The target is U5 snRNP-specific protein.

Target sequence: MHSFQILSVALDGHGGRVFAGCLDNTIRVYDLRGGDAESDVYEGHTDSVTGLSISASGATLLSNAMDHTVRVWDIQPFVHGGKRLVAALRGATHNFEKNLLRVCWSADEQFCSAGSADRYVCVWSMEEVLREKGVGAGTSPLLYRLPGHSGSVNDVCFHPTEPVIASASSDRTVFMGELS

Starting binder sequence: HRKFKWKGFYAVIDLGNWDDVVEYALRKLEKLEDSTDDEDQRRLFRAQREILEEIKDEPPSDDNIHIIAAILLFIFPPERREKRDKDVEKFFS

Structure prediction before any mutation:
């Protein structure tokens, strides 16, 4: 097993897998049921992966990386054609201050969000993301770019049952907002 | 197409007075734990309280702020202004 600096992890309790976002730009997959052997490597990011989030259904993974993209991956055990990358989303910005920017699914999987070093909370609609994958790949616009923070937005999370999002920033505040 | 409407931020929690935030959060989590009839919900509030007890003596940092934000989501629900607990007014901007 090669030693890699891991910046983020996500656990798939249903599938017995660990996803590790690594400094070497990869997402490495480990099968806990098979003696912790590395079972897959997801390539595509061109810089370090700082945040991972598995959807509630266990079918998709979000990754946030220093290449200024949030990527959506199909992580089902078997995919047709072996292609796992679903989309690359732009709008979230990273900087060299080593802020580890996170990423989060909404509980209903309709939205995803990421922090951004440029002090905004980024929100995408998955309906819009999926509509564009066959026509305008890589050009999904932000649904919202929420201002207010005076420092890097490092983490975001959605409430599991209420339409509420929280964002945490280097400005030492937590903002909480309501979605309709 | 589902419509999605942003209603705005309803709370801005300043972590600069960490001791006050922790004191309020622990008190609120205890009340929530005691008042809920749902055993799974009670376990959640208990776990959040125990986690906060473990980190309360460390100042907020980029390493732990995500845990803090997740806990605060359950303490500060979106409410109309006239229905807010007056004890929390000092945390809102």
């Amino acid at each position: 097993m090669h030693s890699f600096q891991i910046l983020s992890v996500a656990l798939d309790g249903h599938g017995g897998r660990v996803f590790a976002g690594c400094l070497d730009n990869t997402i490495r997959v480990y099968d806990l049921r098979g003696g912790d052997a590395e079972s897959d490597v997801y390539e595509g990011h061109t810089d370090s992966v700082t945040g991972l989030s598995i959807s509630a259904s266990g079918a998709t993974l979000l990754s946030n990386a220093m290449d200024h993209t949030v990527r959506v991956w199909d992580i089902q055990p078997f995919v047709h054609g072996g292609k796992r990358l679903v989309a690359a989303l732009r709008g979230a910005t990273h900087n060299f201050e080593k802020n580890l920017l996170r990423v989060c699914w909404s509980a209903d999987e309709q939205f995803c969000s990421a922090g951004s070093a440029d002090r905004y909370v980024c929100v995408w609609s998955m309906e819009e993301v999926l509509r564009e994958k066959g026509v305008g790949a890589g050009t999904s616009p932000l649904l919202y770019r929420l201002p207010g923070h005076s420092g890097s937005v490092n983490d975001v999370c959605f409430h599991p049952t209420e339409p509420v999002i929280a964002s945490a920033s280097s400005d030492r505040t937590v903002f909480m907002g309501e979605l309709s | 197409h589902r419509k999605f409407k942003w209603k705005g931020f309803y709370a801005v929690i300043d972590l600069g007075n960490w001791d006050d935030v922790v004191e309020y959060a622990l008190r609120k989590l205890e009340k929530l734990e005691d008042s809920t009839d749902d055993e799974d919900q009670r376990r959640l509030f208990r776990a959040q309280r125990e986690i906060l007890e473990e980190i309360k003596d460390e100042p907020p940092s980029d390493d732990n702020i995500h845990i803090i934000a997740a806990i605060l989501l359950f303490i500060f629900p979106p409410e109309r202004r006239e229905k807010r607990d007056k004890d929390v007014e000092k945390f809102f901007s």

All structures and binding effects described here are predictions from computer-modelled interfaces, not measurements.

## Design 1

What does Y10V do in the binder's second strand?

It is predicted to bind much worse than the starting design, which remains the running best. Y10 lies against target V164, M176 and G177 and forms a backbone hydrogen bond with M176. With valine, no reliable complex emerges, suggesting that this site needs something tyrosine's side chain supplies.

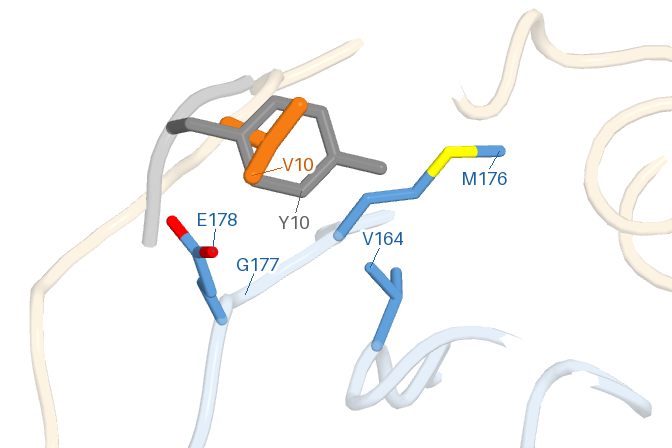
Y10V beside target V164, M176, G177 and E178, with the old side chain gray, the new one orange and target residues blue. These views use one predicted model apiece and draw its polar contacts as dashes; the text follows the consensus of the predictions, so the two can differ.

## Design 2

How does A69G, in the binder's third helix, fare?

Predicted binding is worse, so the starting design stays. Alanine's methyl group rests on target V174, whereas glycine only grazes V174 and A166. Binder L72 also loses V174, and binder K7 loses its salt bridge to target E178. Removing the methyl probably leaves a gap and may loosen the helix.

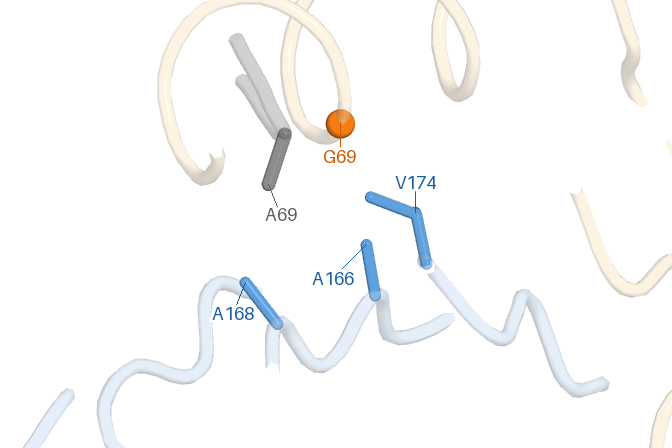
A69G near target A166, A168 and V174.

## Design 3

What happens when I13G and L15V are combined?

The pair is predicted to bind much worse and is dropped. Binder I13, in the second strand, and L15, in the following loop, form backbone hydrogen bonds with target V174 and R172 respectively, while touching M176 and R172. The variant has no dependable docked structure. Both side chains shrink, which may weaken the support for this pairing, but their effects cannot be separated.

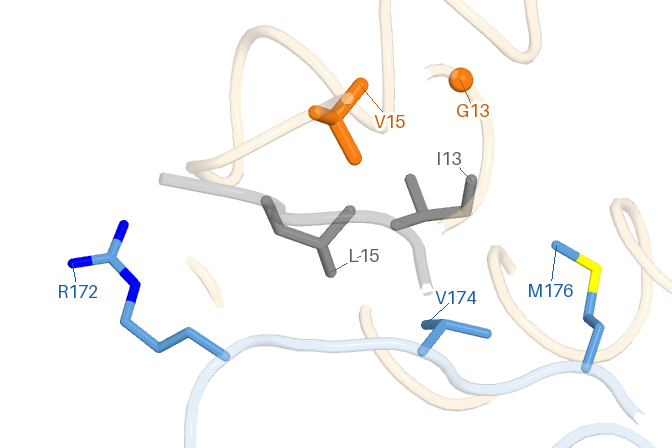
I13G and L15V, laid onto the earlier pose, with target R172, V174 and M176.

## Design 4

What follows from I13Y, D62R and L72E together?

This design is predicted to bind much worse, leaving the starting design in place. Originally, binder I13 touches target M176, and in the third helix D62 hydrogen-bonds to target N154 while L72 covers target V174 and M176. The variant cannot be placed with confidence. Reversing one charge and putting another on a hydrophobic patch are plausible costs, though neither is tested alone.

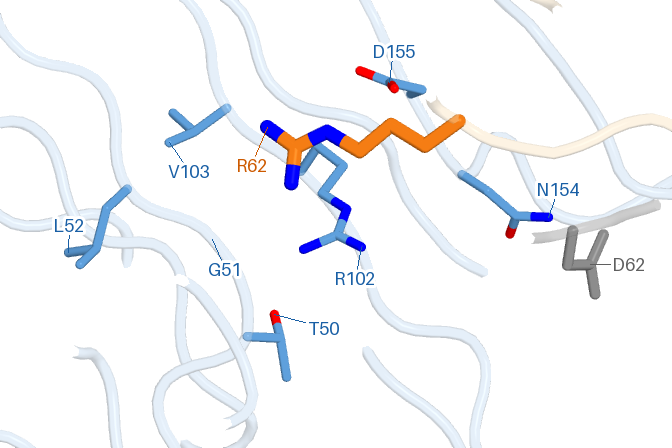
D62R, laid onto the earlier pose, near target R102, N154 and D155.

## Design 5

What is the effect of F74D in the binder's third helix?

It is predicted to bind better and becomes the running best. Phenylalanine leans on target H159 and P160, while aspartate only brushes H159. Elsewhere, binder D63 gains a salt bridge to target R102 and binder H66 a hydrogen bond to target D155, although some hydrophobic contacts disappear. The benefit may come from the helix settling differently.

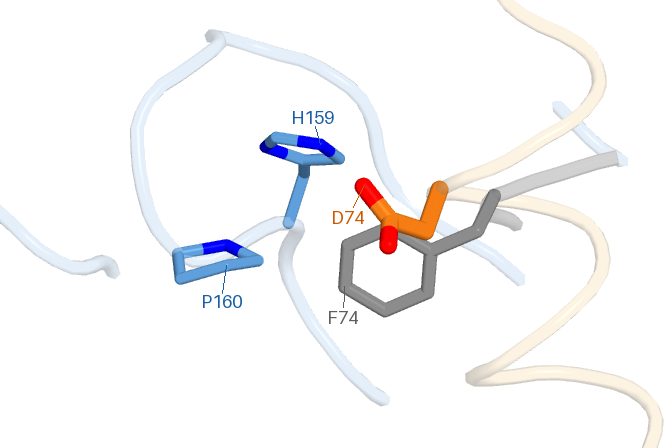
F74D beside target H159 and P160.

## Design 6

How does G16D, in the loop after the binder's second strand, compare?

Better binding is predicted, and G16D joins F74D in the running best. Glycine hardly reaches target R172, but aspartate forms a salt bridge with it. Pairing opposite charges probably helps secure this end of the strand.

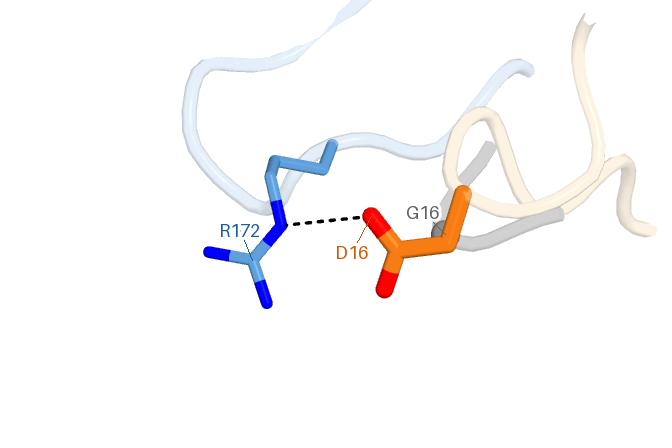
G16D beside target R172.

## Design 7

What does the binder substitution Y10F do?

It is predicted to bind much worse and is not kept. Phenylalanine preserves the backbone hydrogen bond to target M176 and the contacts with M176 and G177, and it also touches V164. These contacts do not explain the drop. The missing hydroxyl seems to matter, since the ring alone is insufficient.

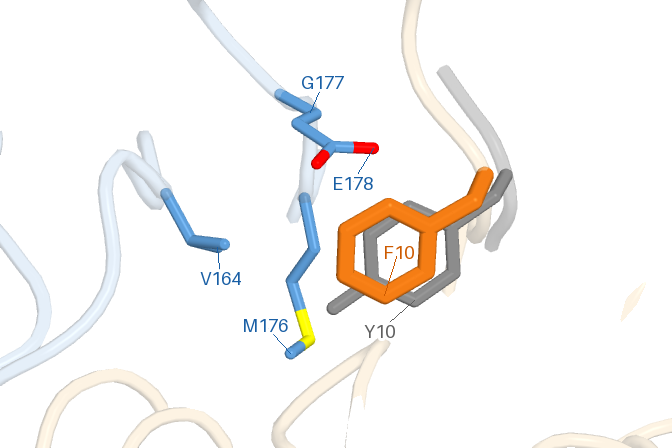
Y10F with target V164, M176, G177 and E178.

## Design 8

How do F9N and A69M perform as a pair?

Predicted binding is about the same, so the running best stands. In the loop between the binder's first two strands, N9 gives up phenylalanine's contacts with target F175 and M176. Binder M69 reaches much further than alanine, touching target D155, V156, A166, S167, A168 and V174. The binder also repositions, and its F4 and K5 lose hydrogen bonds to target Y144 and S180. Gains and losses may cancel.

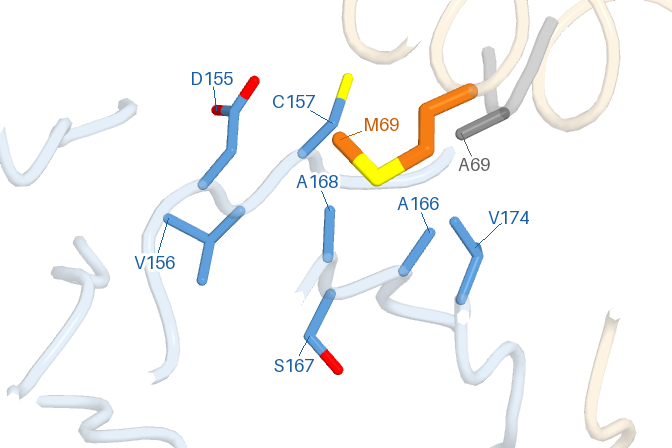
A69M among target D155, V156, A166, S167, A168 and V174.

## Design 9

What comes of H66K in the binder's third helix?

The design is predicted to bind much worse and is set aside. Histidine hydrogen-bonds to target D155 and touches C157. Lysine forms a salt bridge with D155 but loses C157, and the bridge between binder D63 and target R102 disappears too. Histidine's compact shape may suit this spot better than a long, positively charged chain.

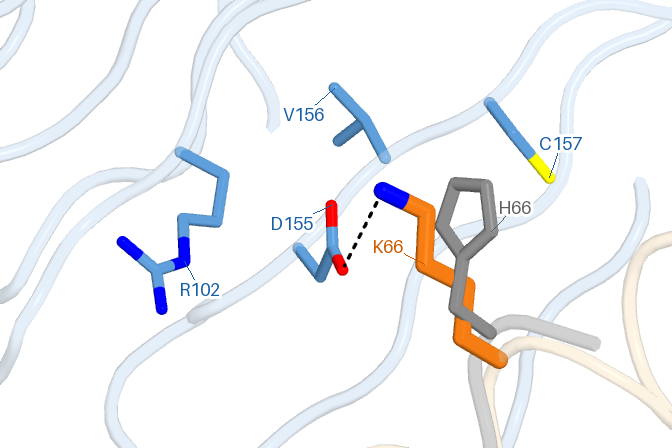
H66K near target R102, D155 and C157.

## Design 10

What do A69M, L73M and F76H do together?

They are predicted to bind better, and all three enter the running best. Binder M69 fits against target D155, A166, S167, A168 and V174, which alanine at most skims. Binder M73 keeps most of leucine's contacts, exchanging target M176 for F158. In the next loop, H76 touches target M176 as phenylalanine does. Flexible methionines may fill this surface more completely, but the gain belongs to the combination.

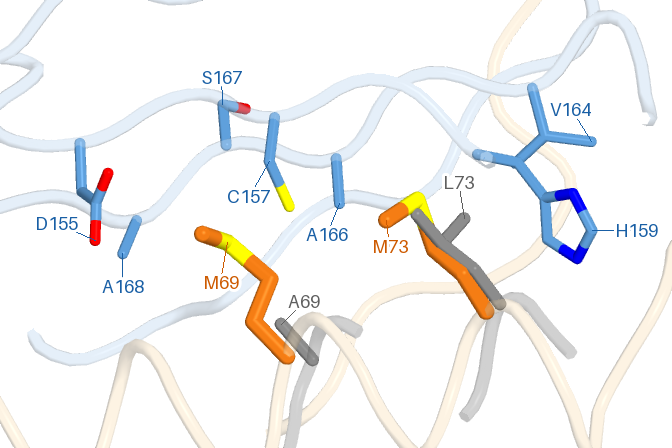
L73M and A69M against target D155, C157, H159, V164, A166 and A168.

## Design 11

How does F9N fare alone on this running best?

It is predicted to bind worse and is not carried forward. Binder F9 rests on target F175, whereas asparagine finds no lasting partner. As in design 8, the binder moves: its F4 loses target F111 and Y144, and its K5 loses the backbone hydrogen bond to target S180. That rearrangement may account for the cost.

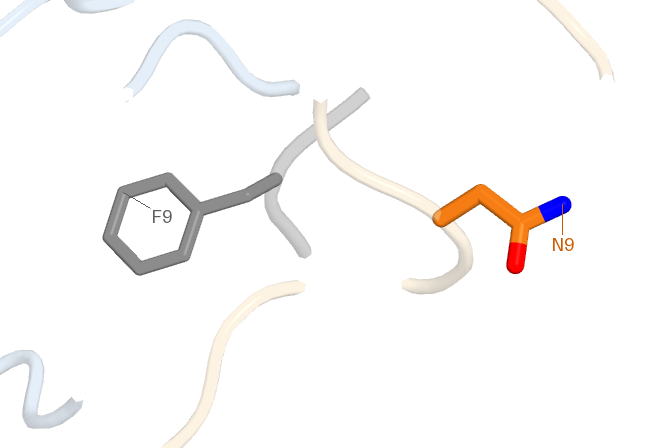
F9N, with the old binder laid onto the new pose and no target residue close enough to be drawn.

## Design 12

What happens with Y10N in the binder?

Much worse binding is predicted, so the running best is unchanged. Asparagine retains the backbone hydrogen bond to target M176 but loses tyrosine's close fit against V164, M176 and G177. Binder K7 and G8 also lose contacts with target E178. Polarity alone, like a ring alone, appears unable to replace tyrosine.

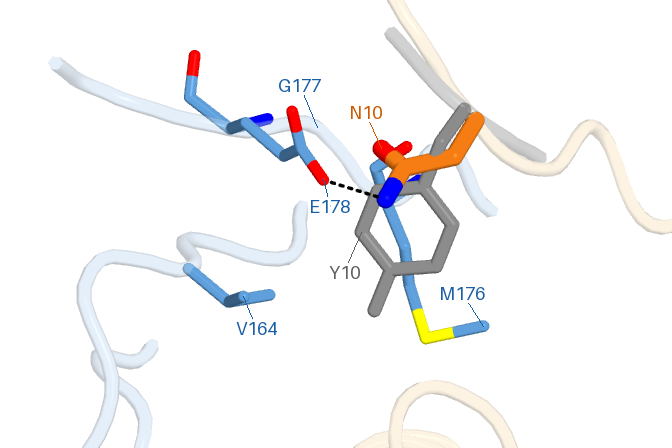
Y10N near target V164, M176, G177 and E178.

## Design 13

What about Y10N combined with V12Q and L26Q?

This design is predicted to bind much worse and is discarded. Binder N10 again keeps only its backbone bond to target M176. Further along the strand, Q12 touches target F175 but loses valine's contact with T173. Position 26, in the binder's first helix, has no consistent target contact either way. Y10N is very costly alone, so the other substitutions are hard to judge.

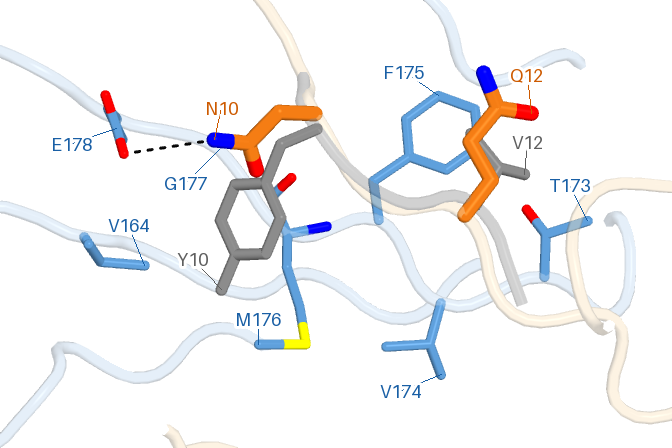
Y10N and V12Q with target V164, T173, F175, M176 and G177.

## Design 14

What is the result of W6Y, D63N and M69R?

The trio is predicted to bind much worse, and none is kept. In the running best, W6 of the binder's first strand spreads across target Y144, L146 and G177 to L179. Binder D63 pairs with target R102, and M69 lies beside target A166 and V174. The variant yields no trustworthy binding arrangement. A smaller ring, a lost negative charge or arginine in a largely nonpolar site could each contribute.

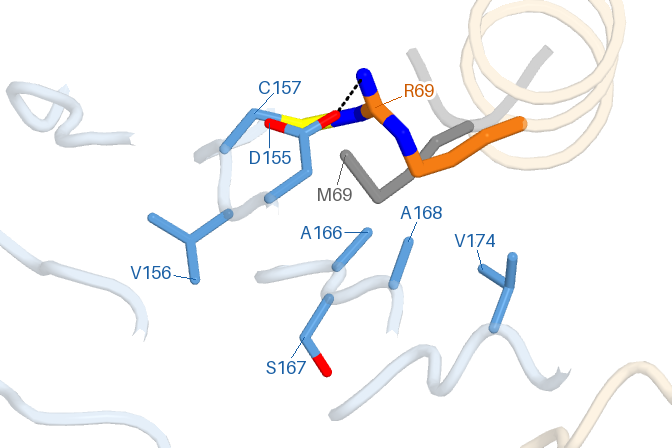
M69R near target D155, A166, S167, A168 and V174.

## Design 15

How does the binder respond to F4L with I13Y?

It is predicted to bind better, making this the running best. Near the binder's N-terminus, L4 keeps phenylalanine's contacts with target F111, Y144 and L179 and adds S180. Binder Y13 retains the backbone bond to target V174 and contact with M176, but no longer nestles against V174. Binder K7 and D74 gain hydrogen bonds to target S180 and H159 respectively.

These small adjustments may add up, though neither substitution is isolated. Tyrosine is evidently acceptable at position 13 here, which casts suspicion on D62R or L72E in design 4.

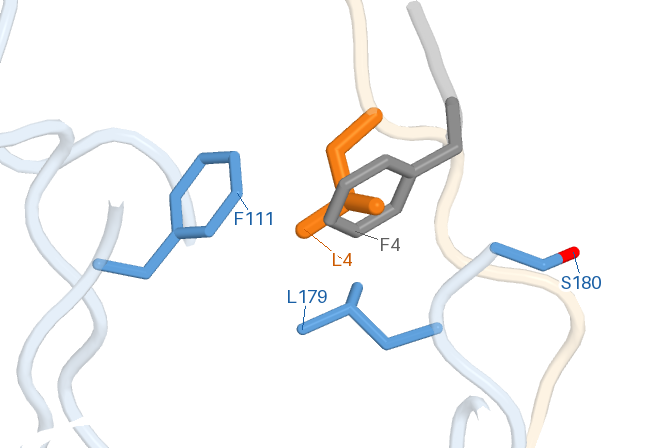
F4L beside target F111, L179 and S180.

## Design 16

What do F9N and Y13L do in combination?

Together they are predicted to bind much worse, and the running best holds. Binder N9 keeps phenylalanine's contacts with target F175 and M176. Binder L13 preserves the backbone bond to target V174, but its side chain meets V174 instead of M176. Binder K7 also loses its hydrogen bond to target S180. These modest changes do not readily explain so large a drop.

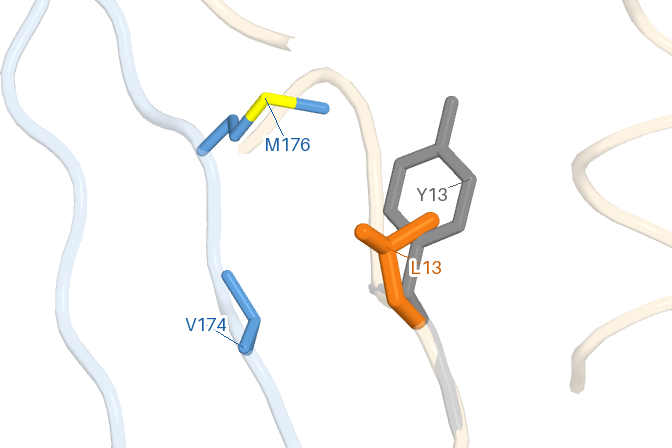
Y13L with target V174 and M176.

## Design 17

What does F9N do by itself on the current running best?

Predicted binding is essentially unchanged, and F9 stays. Asparagine touches target F175 and M176 just as phenylalanine does. Unlike in design 11, those surroundings remain in reach, so the effect of F9N seems to depend on the rest of the binder. The drop in design 16 therefore points to Y13L, alone or in combination with F9N.

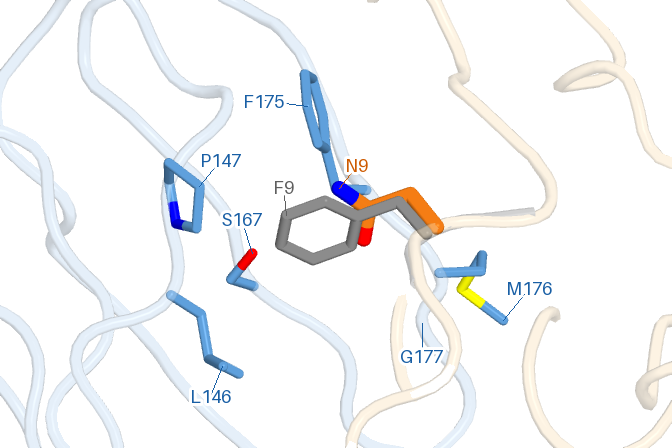
F9N near target L146, P147, F175, M176 and G177.

## The overall best

Design 15 is the overall best, carrying F4L, I13Y, G16D, A69M, L73M, F74D and F76H. It has a confidently modelled interface and is predicted to bind much better than the starting design.

Final binder sequence: HRKLKWKGFYAVYDLDNWDDVVEYALRKLEKLEDSTDDEDQRRLFRAQREILEEIKDEPPSDDNIHIIMAILMDIHPPERREKRDKDVEKFFS

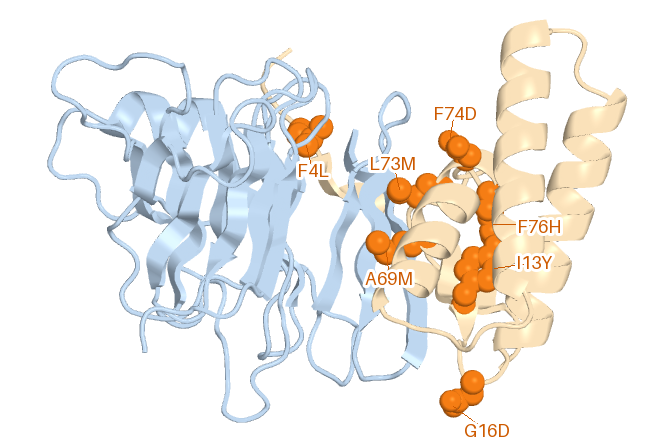
The final complex, with the target pale blue, the binder pale orange and side chains that differ from the start as orange spheres.

## What the target wants

The predictions favor a binder whose backbone pairs along target R172 to S180, with side chains covering the neighbouring hydrophobic surface. Binder position 10 is especially demanding: tyrosine over target V164, M176 and G177 far outperforms valine, phenylalanine and asparagine. The best design also places L4 against target F111 and L179, W6 against target Y144 and L146, and Y13 against target M176. Phenylalanine is the safer choice at position 9, though asparagine is sometimes tolerated.

On the binder's third helix, the predictions favor nonpolar bulk over target C157, V164, A166, V174 and M176, supplied by M69, L72 and M73. Polar residues complete the interface, with binder D16 facing target R172, D63 facing R102, H66 facing D155 and D74 facing H159.

They argue against replacing binder Y10, glycine at position 69, lysine at 66 and probably leucine at 13. Charged residues at 69 or 72 also look risky, although they appear only alongside other substitutions.